The target is a TNase-like domain-containing protein.

Target sequence: MIRTIITALASCAMATQAFAAPAINKDYVKSLAAPGKTALVIEYYDGNGKVVDRKGYATASGFKAVSGTDFKIDDKTTVHLYGLQPCKGDLVNRTEDYAGTCDDYALKQLQVMLQSPKVVFCRAFVSEQGAPMQNATCYGYYNYPGAMDSVDNFEEQLLSLGAVRLAKKPDGSVERPDLQEAENLGKKGDFGMWADPRVKSQ

Starting minibinder sequence: MIEELARRLENLQARLDGAQTLDEMEKVYLNLKAFIAKLEKEAETASPEDREKILPLIAAAEAVKKEAKRKIKRAEQ

Structure prediction before any mutation:
Amino acid sequence: MIRTIITALASCAMATQAFAAPAINKDYVKSLAAPGKTALVIEYYDGNGKVVDRKGYATASGFKAVSGTDFKIDDKTTVHLYGLQPCKGDLVNRTEDYAGTCDDYALKQLQVMLQSPKVVFCRAFVSEQGAPMQNATCYGYYNYPGAMDSVDNFEEQLLSLGAVRLAKKPDGSVERPDLQEAENLGKKGDFGMWADPRVKSQ
Amino acid sequence: MIEELARRLENLQARLDGAQTLDEMEKVYLNLKAFIAKLEKEAETASPEDREKILPLIAAAEAVKKEAKRKIKRAEQ
Repeated sequence: MIRTIITALASCAMATQAFAAPAINKDYVKSLAAPGKTALVIEYYDGNGKVVDRKGYATASGFKAVSGTDFKIDDKTTVHLYGLQPCKGDLVNRTEDYAGTCDDYALKQLQVMLQSPKVVFCRAFVSEQGAPMQNATCYGYYNYPGAMDSVDNFEEQLLSLGAVRLAKKPDGSVERPDLQEAENLGKKGDFGMWADPRVKSQ
Repeated sequence: MIEELARRLENLQARLDGAQTLDEMEKVYLNLKAFIAKLEKEAETASPEDREKILPLIAAAEAVKKEAKRKIKRAEQ
């Protein structure tokens, strides 16, 4: 008697989802936490989506944003949040009581995301490994007394806050079509840069 | 859908109550901004009946965000 059940699961999963991003394993991310510090893990994937390496980092004082899209993970390595384009120029948003540069607005939001997570979890293509600037998608795991845990995607939140834009490929299509809804959400709410109707009309 | 949005707001209030450092309070404030953006989008695309239920949630979320701002200001002293 027979173990033919294994092959049926793979077939069903792949037939129905052309655009779904794989869900992260929240229990795994949560398990990476260590006392008294923020842990950061980067998983490197090949073209088939298999994890081929992992690197671990830690800080007792928090990881530091160097722009609205980039943060340092050690002295030699900076992460660029994958598929995001910097926000430039001046930004005045009266509803948010903000006036300054757009990049400074975005940097402040990213730094807030970096200050209090127990874990930062990133995924990068294997070709990023070893580069001083690595493109990655990143999540923060947050745990507060008396509340349910959360795992928040950094790129999604920055887009929904109107702090950054989606980057485009050379052919004009967006790099991260999975995040288009988040950018549209920021536009609809007039958050961040989207308070300027000239920016919104472009 | 409405019950799930209300539960998410309850959790955000609980996170604010449990936030002990300025950094934690700031993160909850950021999450409230993002959540309000989501609520406003839901209200725009909702039926008139659902919109009547979402609008009070937006008002409640704004109140929690205002509370978070006050807590941040006190912690900055």

All structures and binding outcomes here are computed predictions, and none has been measured in an assay.

The first design makes the substitution R15→M in helix 1 of the binder, where the arginine lies against target Y144 and A147 and forms a hydrogen bond with S150. True or false: R15→M boosts predicted affinity over the starting design?

Prediction: True, computed affinity goes up sharply, and this design becomes the reference, the best so far and the base for further substitutions. M15 gives up the hydrogen bond but stays against Y144 and A147, while binder L30 gains contact with target Q157. A flexible, uncharged side chain probably suits the tyrosine ring and alanine methyl better than a charged one does.

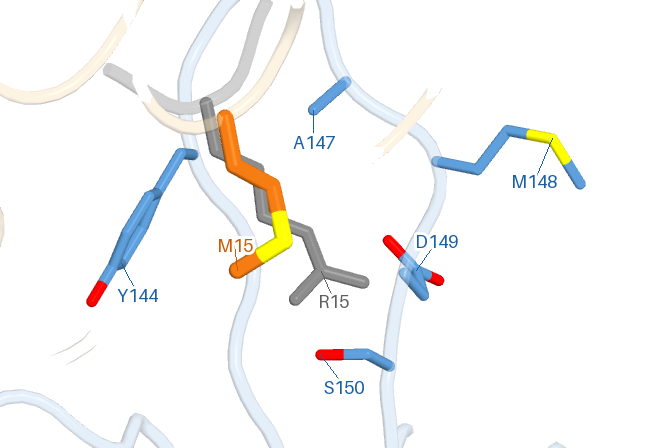
R15→M, with the old side chain in gray, the new one in orange, and target residues including Y144, A147 and S150 in blue. These views use one predicted model apiece and draw its polar contacts as dashes; the text goes by what most predictions agree on, which may be fewer bonds.

The next design pairs N11→R with S47→D. Binder N11, in helix 1, rests on target M148 and hydrogen bonds to its backbone, while S47 sits in a binder loop with no lasting target contact. Should this variant be expected to bind worse than the reference?

Prediction: Yes, it is predicted to bind far worse and is set aside. No reliable bound arrangement emerges. Losing the short asparagine's backbone hydrogen bond is a plausible cause, although the effect of S47→D cannot be separated out.

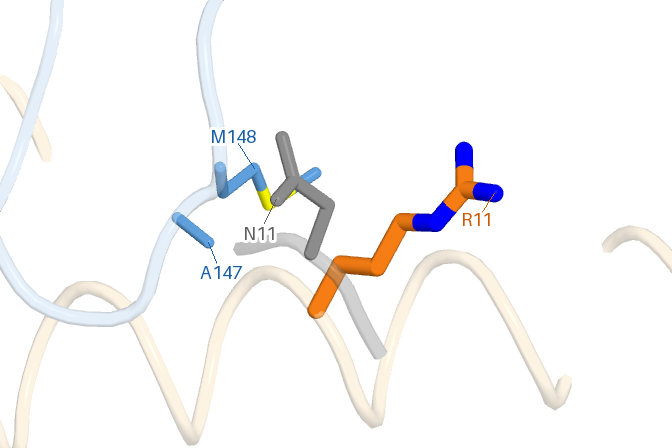
N11→R beside target A147 and M148.

Binder E24 and V28, both in helix 2, lean on target Y144. Could you tell whether E24→F together with V28→M improves the modelled affinity?

Prediction: No, modelled affinity drops steeply, and the reference stands. The binder can no longer be placed on the target with confidence. Two larger side chains may crowd Y144, but this design alone cannot assign the blame to either.

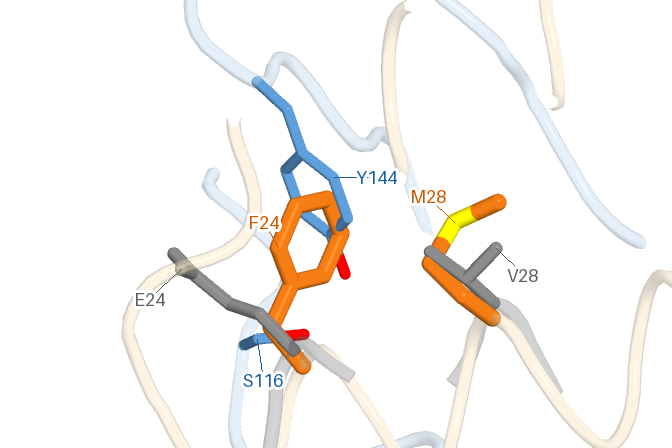
E24→F and V28→M laid onto the reference's pose, near target S116 and Y144.

Binder E40 lies farther along helix 2 and makes no consistent contact with the target. Is predicted binding enhanced by E40→I?

Prediction: No, it is essentially unaltered in the model, so E40 stays. The isoleucine finds no steady partner either, which probably explains why exchanging a charge for a hydrocarbon matters so little. Elsewhere, the backbone of binder E24 picks up a hydrogen bond to target Y144, without evident benefit.

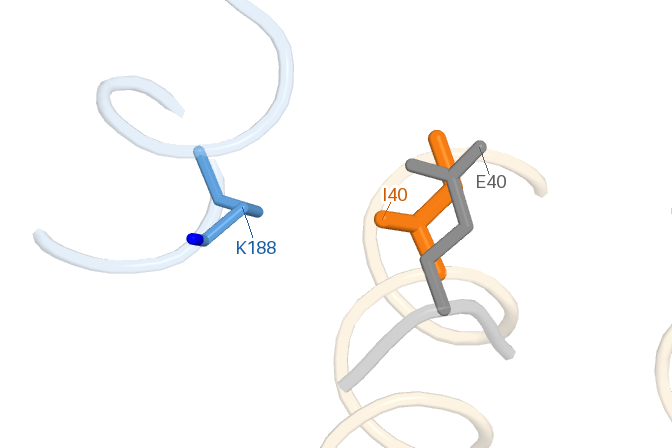
E40→I shown with target K188.

In helix 2, binder A34 only grazes target S160, and binder K38 only grazes target L185. Should a design carrying A34→G and K38→Q be considered a downgrade from the reference?

Prediction: No, it is essentially a lateral move, and neither substitution is kept. G34 and Q38 each just brush L185. These side chains seem to contribute little to the interface either before or after the change.

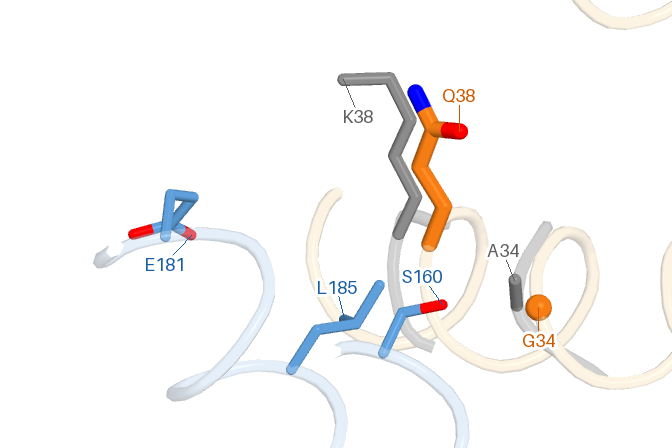
A34→G and K38→Q with target S160, E181 and L185.

Binder E44, late in helix 2, lies against target K188 and forms a salt bridge with it. True or false: E44→S raises the binder's computed affinity?

Prediction: False; computed affinity stays level, and the reference keeps E44. The serine forms a hydrogen bond with the same lysine. Either this bond compensates for the lost charge pair, or the salt bridge adds little in the first place.

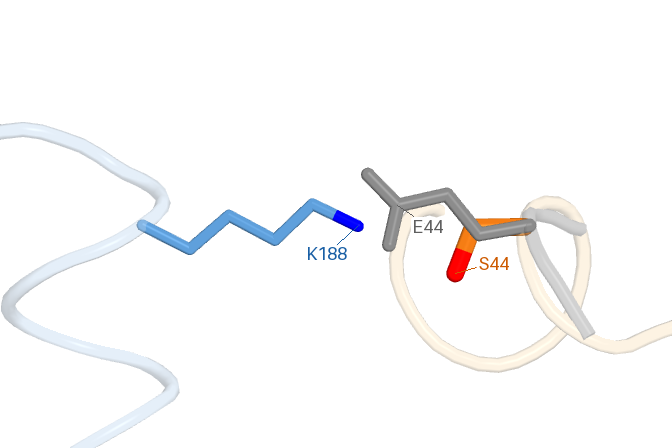
E44→S next to target K188.

The substitution E24→Y changes just one of the binder's helix 2 residues that touch target Y144. Is this design expected to bind worse than the reference?

Prediction: Yes, far worse in the model, and it is dropped. There is no trustworthy complex from which to read contacts. Since V28 is unchanged here, an aromatic ring at position 24 is enough to do the damage, perhaps because it fits poorly beside Y144. The same may hold for the earlier phenylalanine.

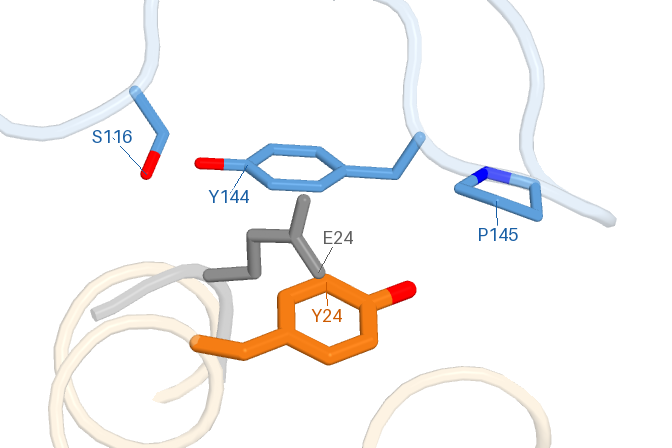
E24→Y with target S116, Y144 and P145.

Binder K27, in helix 2, runs along target V112, M113 and Y142, forming a salt bridge with D152 and a hydrogen bond with Q157. Does K27→R improve the predicted affinity?

Prediction: No, predicted affinity drops, so the lysine remains. R27 retains these partners except V112 and adds a hydrogen bond to Y142. Nearby, binder N31 loses its hydrogen bond to target D152, binder L30 trades target Q157 for Q109, and the backbone of binder E24 bonds to target Y144. Arginine's different bonding geometry may unsettle this polar cluster even though the charge is conserved.

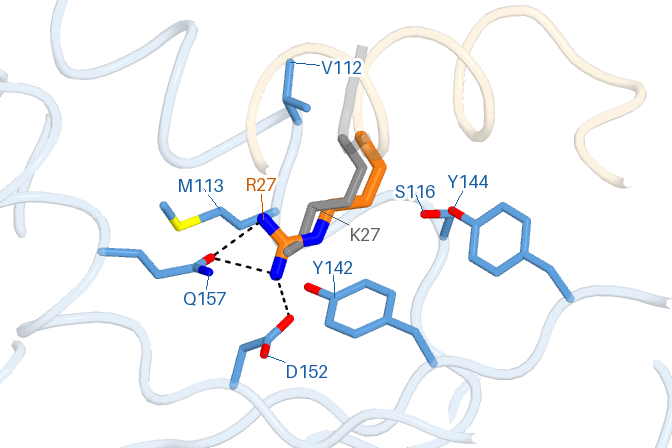
K27→R among target V112, M113, Y142, D152 and Q157.

One helical turn along, binder L30 nestles against target V112, M113, Q157 and L161. Is modelled binding enhanced by L30→Q?

Prediction: Yes, modelled binding is enhanced, and Q30 joins M15 in the new reference. The glutamine still touches V112, M113 and L161, and it hydrogen bonds to both the side chain and the backbone of target Q109. Binder K27 loses contact with V112. The likely advantage is that glutamine's methylene groups preserve much of the packing while its amide satisfies polar groups at the edge of the patch.

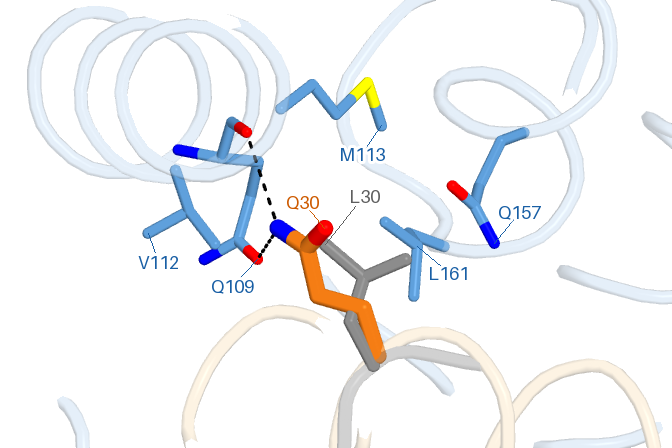
L30→Q with target Q109, V112, M113, Q157 and L161.

Binder M15, in helix 1, covers target Y144 and A147, while binder N31, in helix 2, hydrogen bonds to target D152 and Q157. Would combining M15→Y and N31→E count as a downgrade?

Prediction: Yes, a large downgrade, with no dependable binding position, and the reference is unchanged. Glutamate may be repelled by D152, and a rigid tyrosine may not fit where methionine does. Either or both could be responsible.

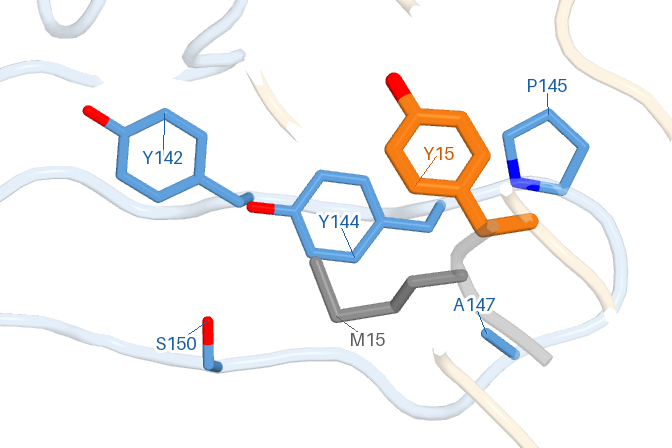
M15→Y near target Y142, Y144, P145, A147 and S150.

Binder R8, in helix 1, makes only glancing contact with target D152. Binder K41, in helix 2, lies against target E181 and L185 and forms a salt bridge with E181. True or false: R8→N plus K41→D boosts predicted affinity?

Prediction: False; predicted affinity falls a long way, and the pair is discarded. The binder's placement becomes uncertain. Both substitutions remove positive charge near acidic target residues, and D41 would face E181 with a like charge. An electrostatic penalty is therefore plausible, though neither substitution is tested alone.

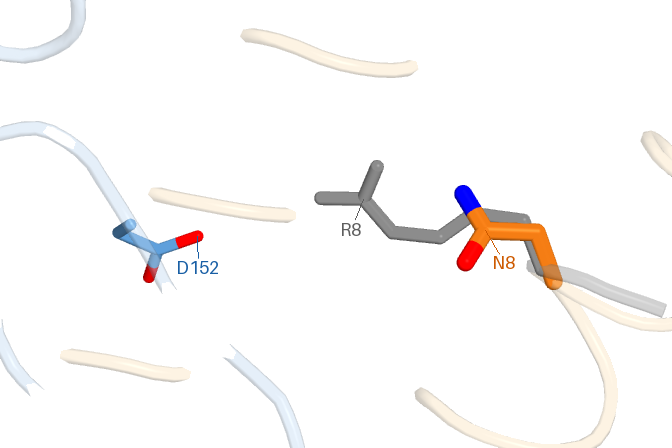
R8→N laid onto the reference's pose, beside target D152.

Two binder alanines in helix 2 face the target: A34 skims target S160 and F191, and A37 sits on L185 and F191. Should the design with A34→I and A37→V be expected to bind worse than the reference?

Prediction: No, it is expected to bind better, and it becomes the reference. I34 reaches target Q157, S160, L161 and L185, while V37 meets L185, K188, G189 and F191. Binder K38 now rests on L185, and binder K41 shifts from L185 to K188. The branched hydrophobic side chains probably fill space that the alanines leave empty, with the credit belonging to the pair.

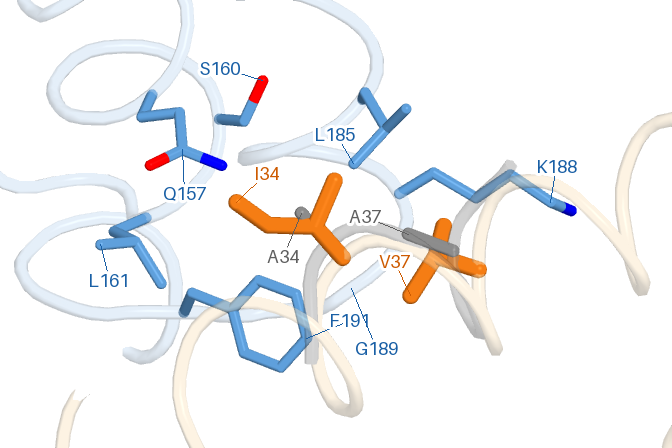
A34→I and A37→V against target residues including L161, L185 and F191.

Back in helix 1, binder A14 touches A147 in a target loop. Can you tell whether A14→F improves computed affinity?

Prediction: No, computed affinity is steady, and A14 is retained. The phenylalanine contacts A147 and nothing more. Added hydrophobic bulk seems to bring little when it finds no additional surface to cover.

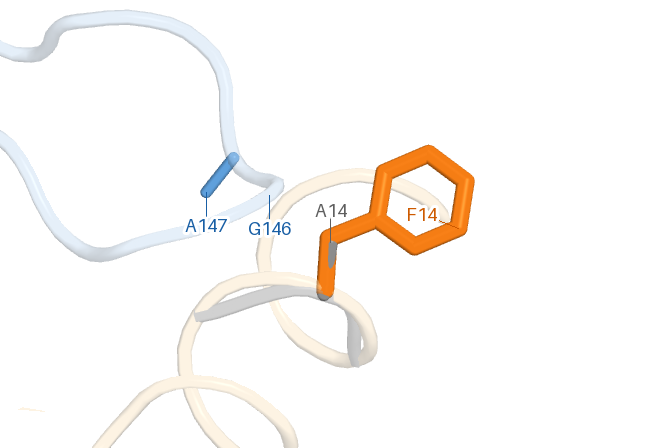
A14→F beside target G146 and A147.

The substitution E24→I puts a branched hydrocarbon in place of the binder's helix 2 glutamate that adjoins target Y144. Is predicted binding enhanced?

Prediction: No, predicted binding is essentially unaltered, and the substitution is not carried forward. I24 still touches Y144, although binder A19 and V28 lose contact with that ring and binder N31 loses its hydrogen bond to target D152. Position 24 apparently does not need a negative charge, which suggests that the aromatic variants suffer from their size or shape.

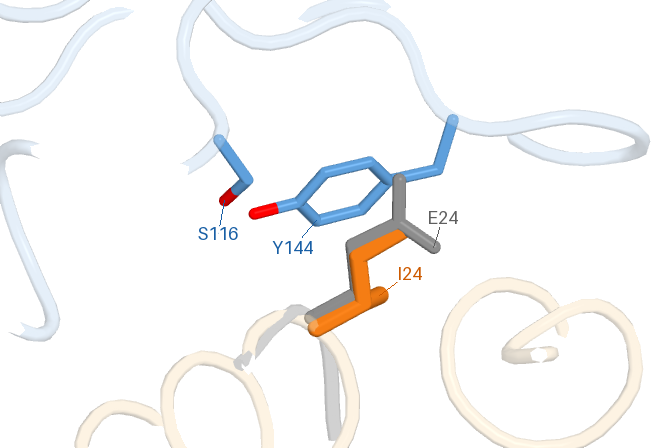
E24→I with target S116 and Y144.

In the reference, the amide of binder N31 in helix 2 hydrogen bonds to target D152 and Q157. Should N31→R be regarded as a downgrade?

Prediction: No, it amounts to a sideways step, and N31 stays. The arginine forms a salt bridge with D152 and a hydrogen bond with target S150, but the bond to Q157 disappears and binder K27 loses touch with target M113. The gains and losses may roughly cancel.

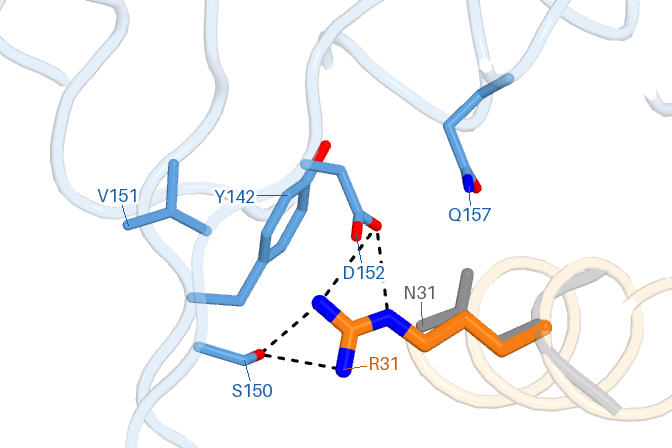
N31→R among target Y142, S150, D152 and Q157.

In helix 2, binder D23 rests on target Q115. Binder K27 contacts target V112, M113 and Y142, with its salt bridge to D152 and hydrogen bond to Q157. True or false: D23→S with K27→Y increases modelled affinity?

Prediction: False; modelled affinity holds level, and the reference stands. S23 stays on Q115, while Y27 lies against M113 and Y142 and hydrogen bonds to D152. Binder N31 loses its bonds to D152 and Q157, binder Q30 leaves M113 and bonds to Q157, and the backbone of binder E24 bonds to target Y144. The salt bridge thus appears replaceable, at least alongside S23. Because this rearrangement is tolerated, the contacts do not fully explain why arginine fares worse at position 27.

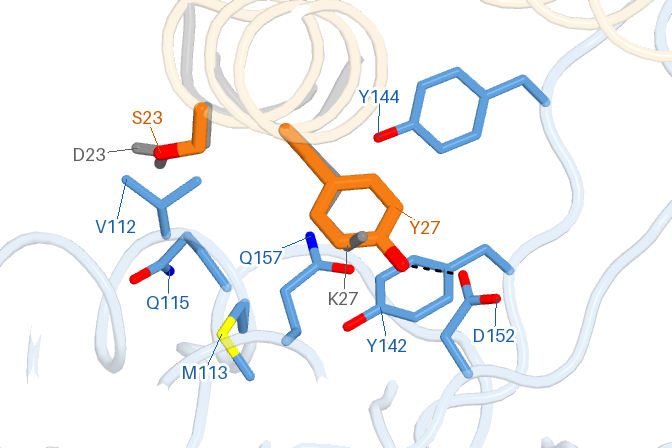
D23→S and K27→Y with target residues including M113, Q115, Y142, D152 and Q157.

The best design overall carries R15→M, L30→Q, A34→I and A37→V. It is predicted to bind far better than the starting design, and its interface is modelled with confidence.

Final sequence: MIEELARRLENLQAMLDGAQTLDEMEKVYQNLKIFIVKLEKEAETASPEDREKILPLIAAAEAVKKEAKRKIKRAEQ

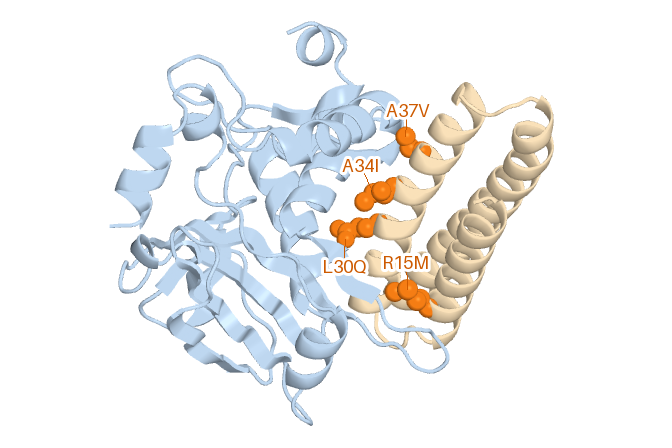
The whole final complex, with the target in pale blue, the binder in pale orange, and the side chains that differ from the start as orange spheres.

Against this target, the predictions favor a binder whose helix 2 carries most of the interface while helix 1 meets the target loop from Y144 to M148. They favor methionine at binder position 15, against target Y144 and A147, and branched hydrophobic residues at positions 34 and 37 together, over target L161, L185 and F191. At binder position 30 they prefer glutamine, which can both pack and hydrogen bond to target Q109.

Around these sites, the favored design keeps polar partners: binder N11 for the backbone of target M148, binder K27 and N31 for target D152 and Q157, and binder K41 for target E181. Arginine serves about equally well at 31, and the case for N11 and K41 rests on paired substitutions. The changes tried at binder positions 14, 23, 38, 40 and 44 make little predicted difference. The predictions argue against an aromatic ring at 24 and arginine at 15 or 27, and more tentatively against tyrosine at 15 and acidic side chains facing target D152 or E181.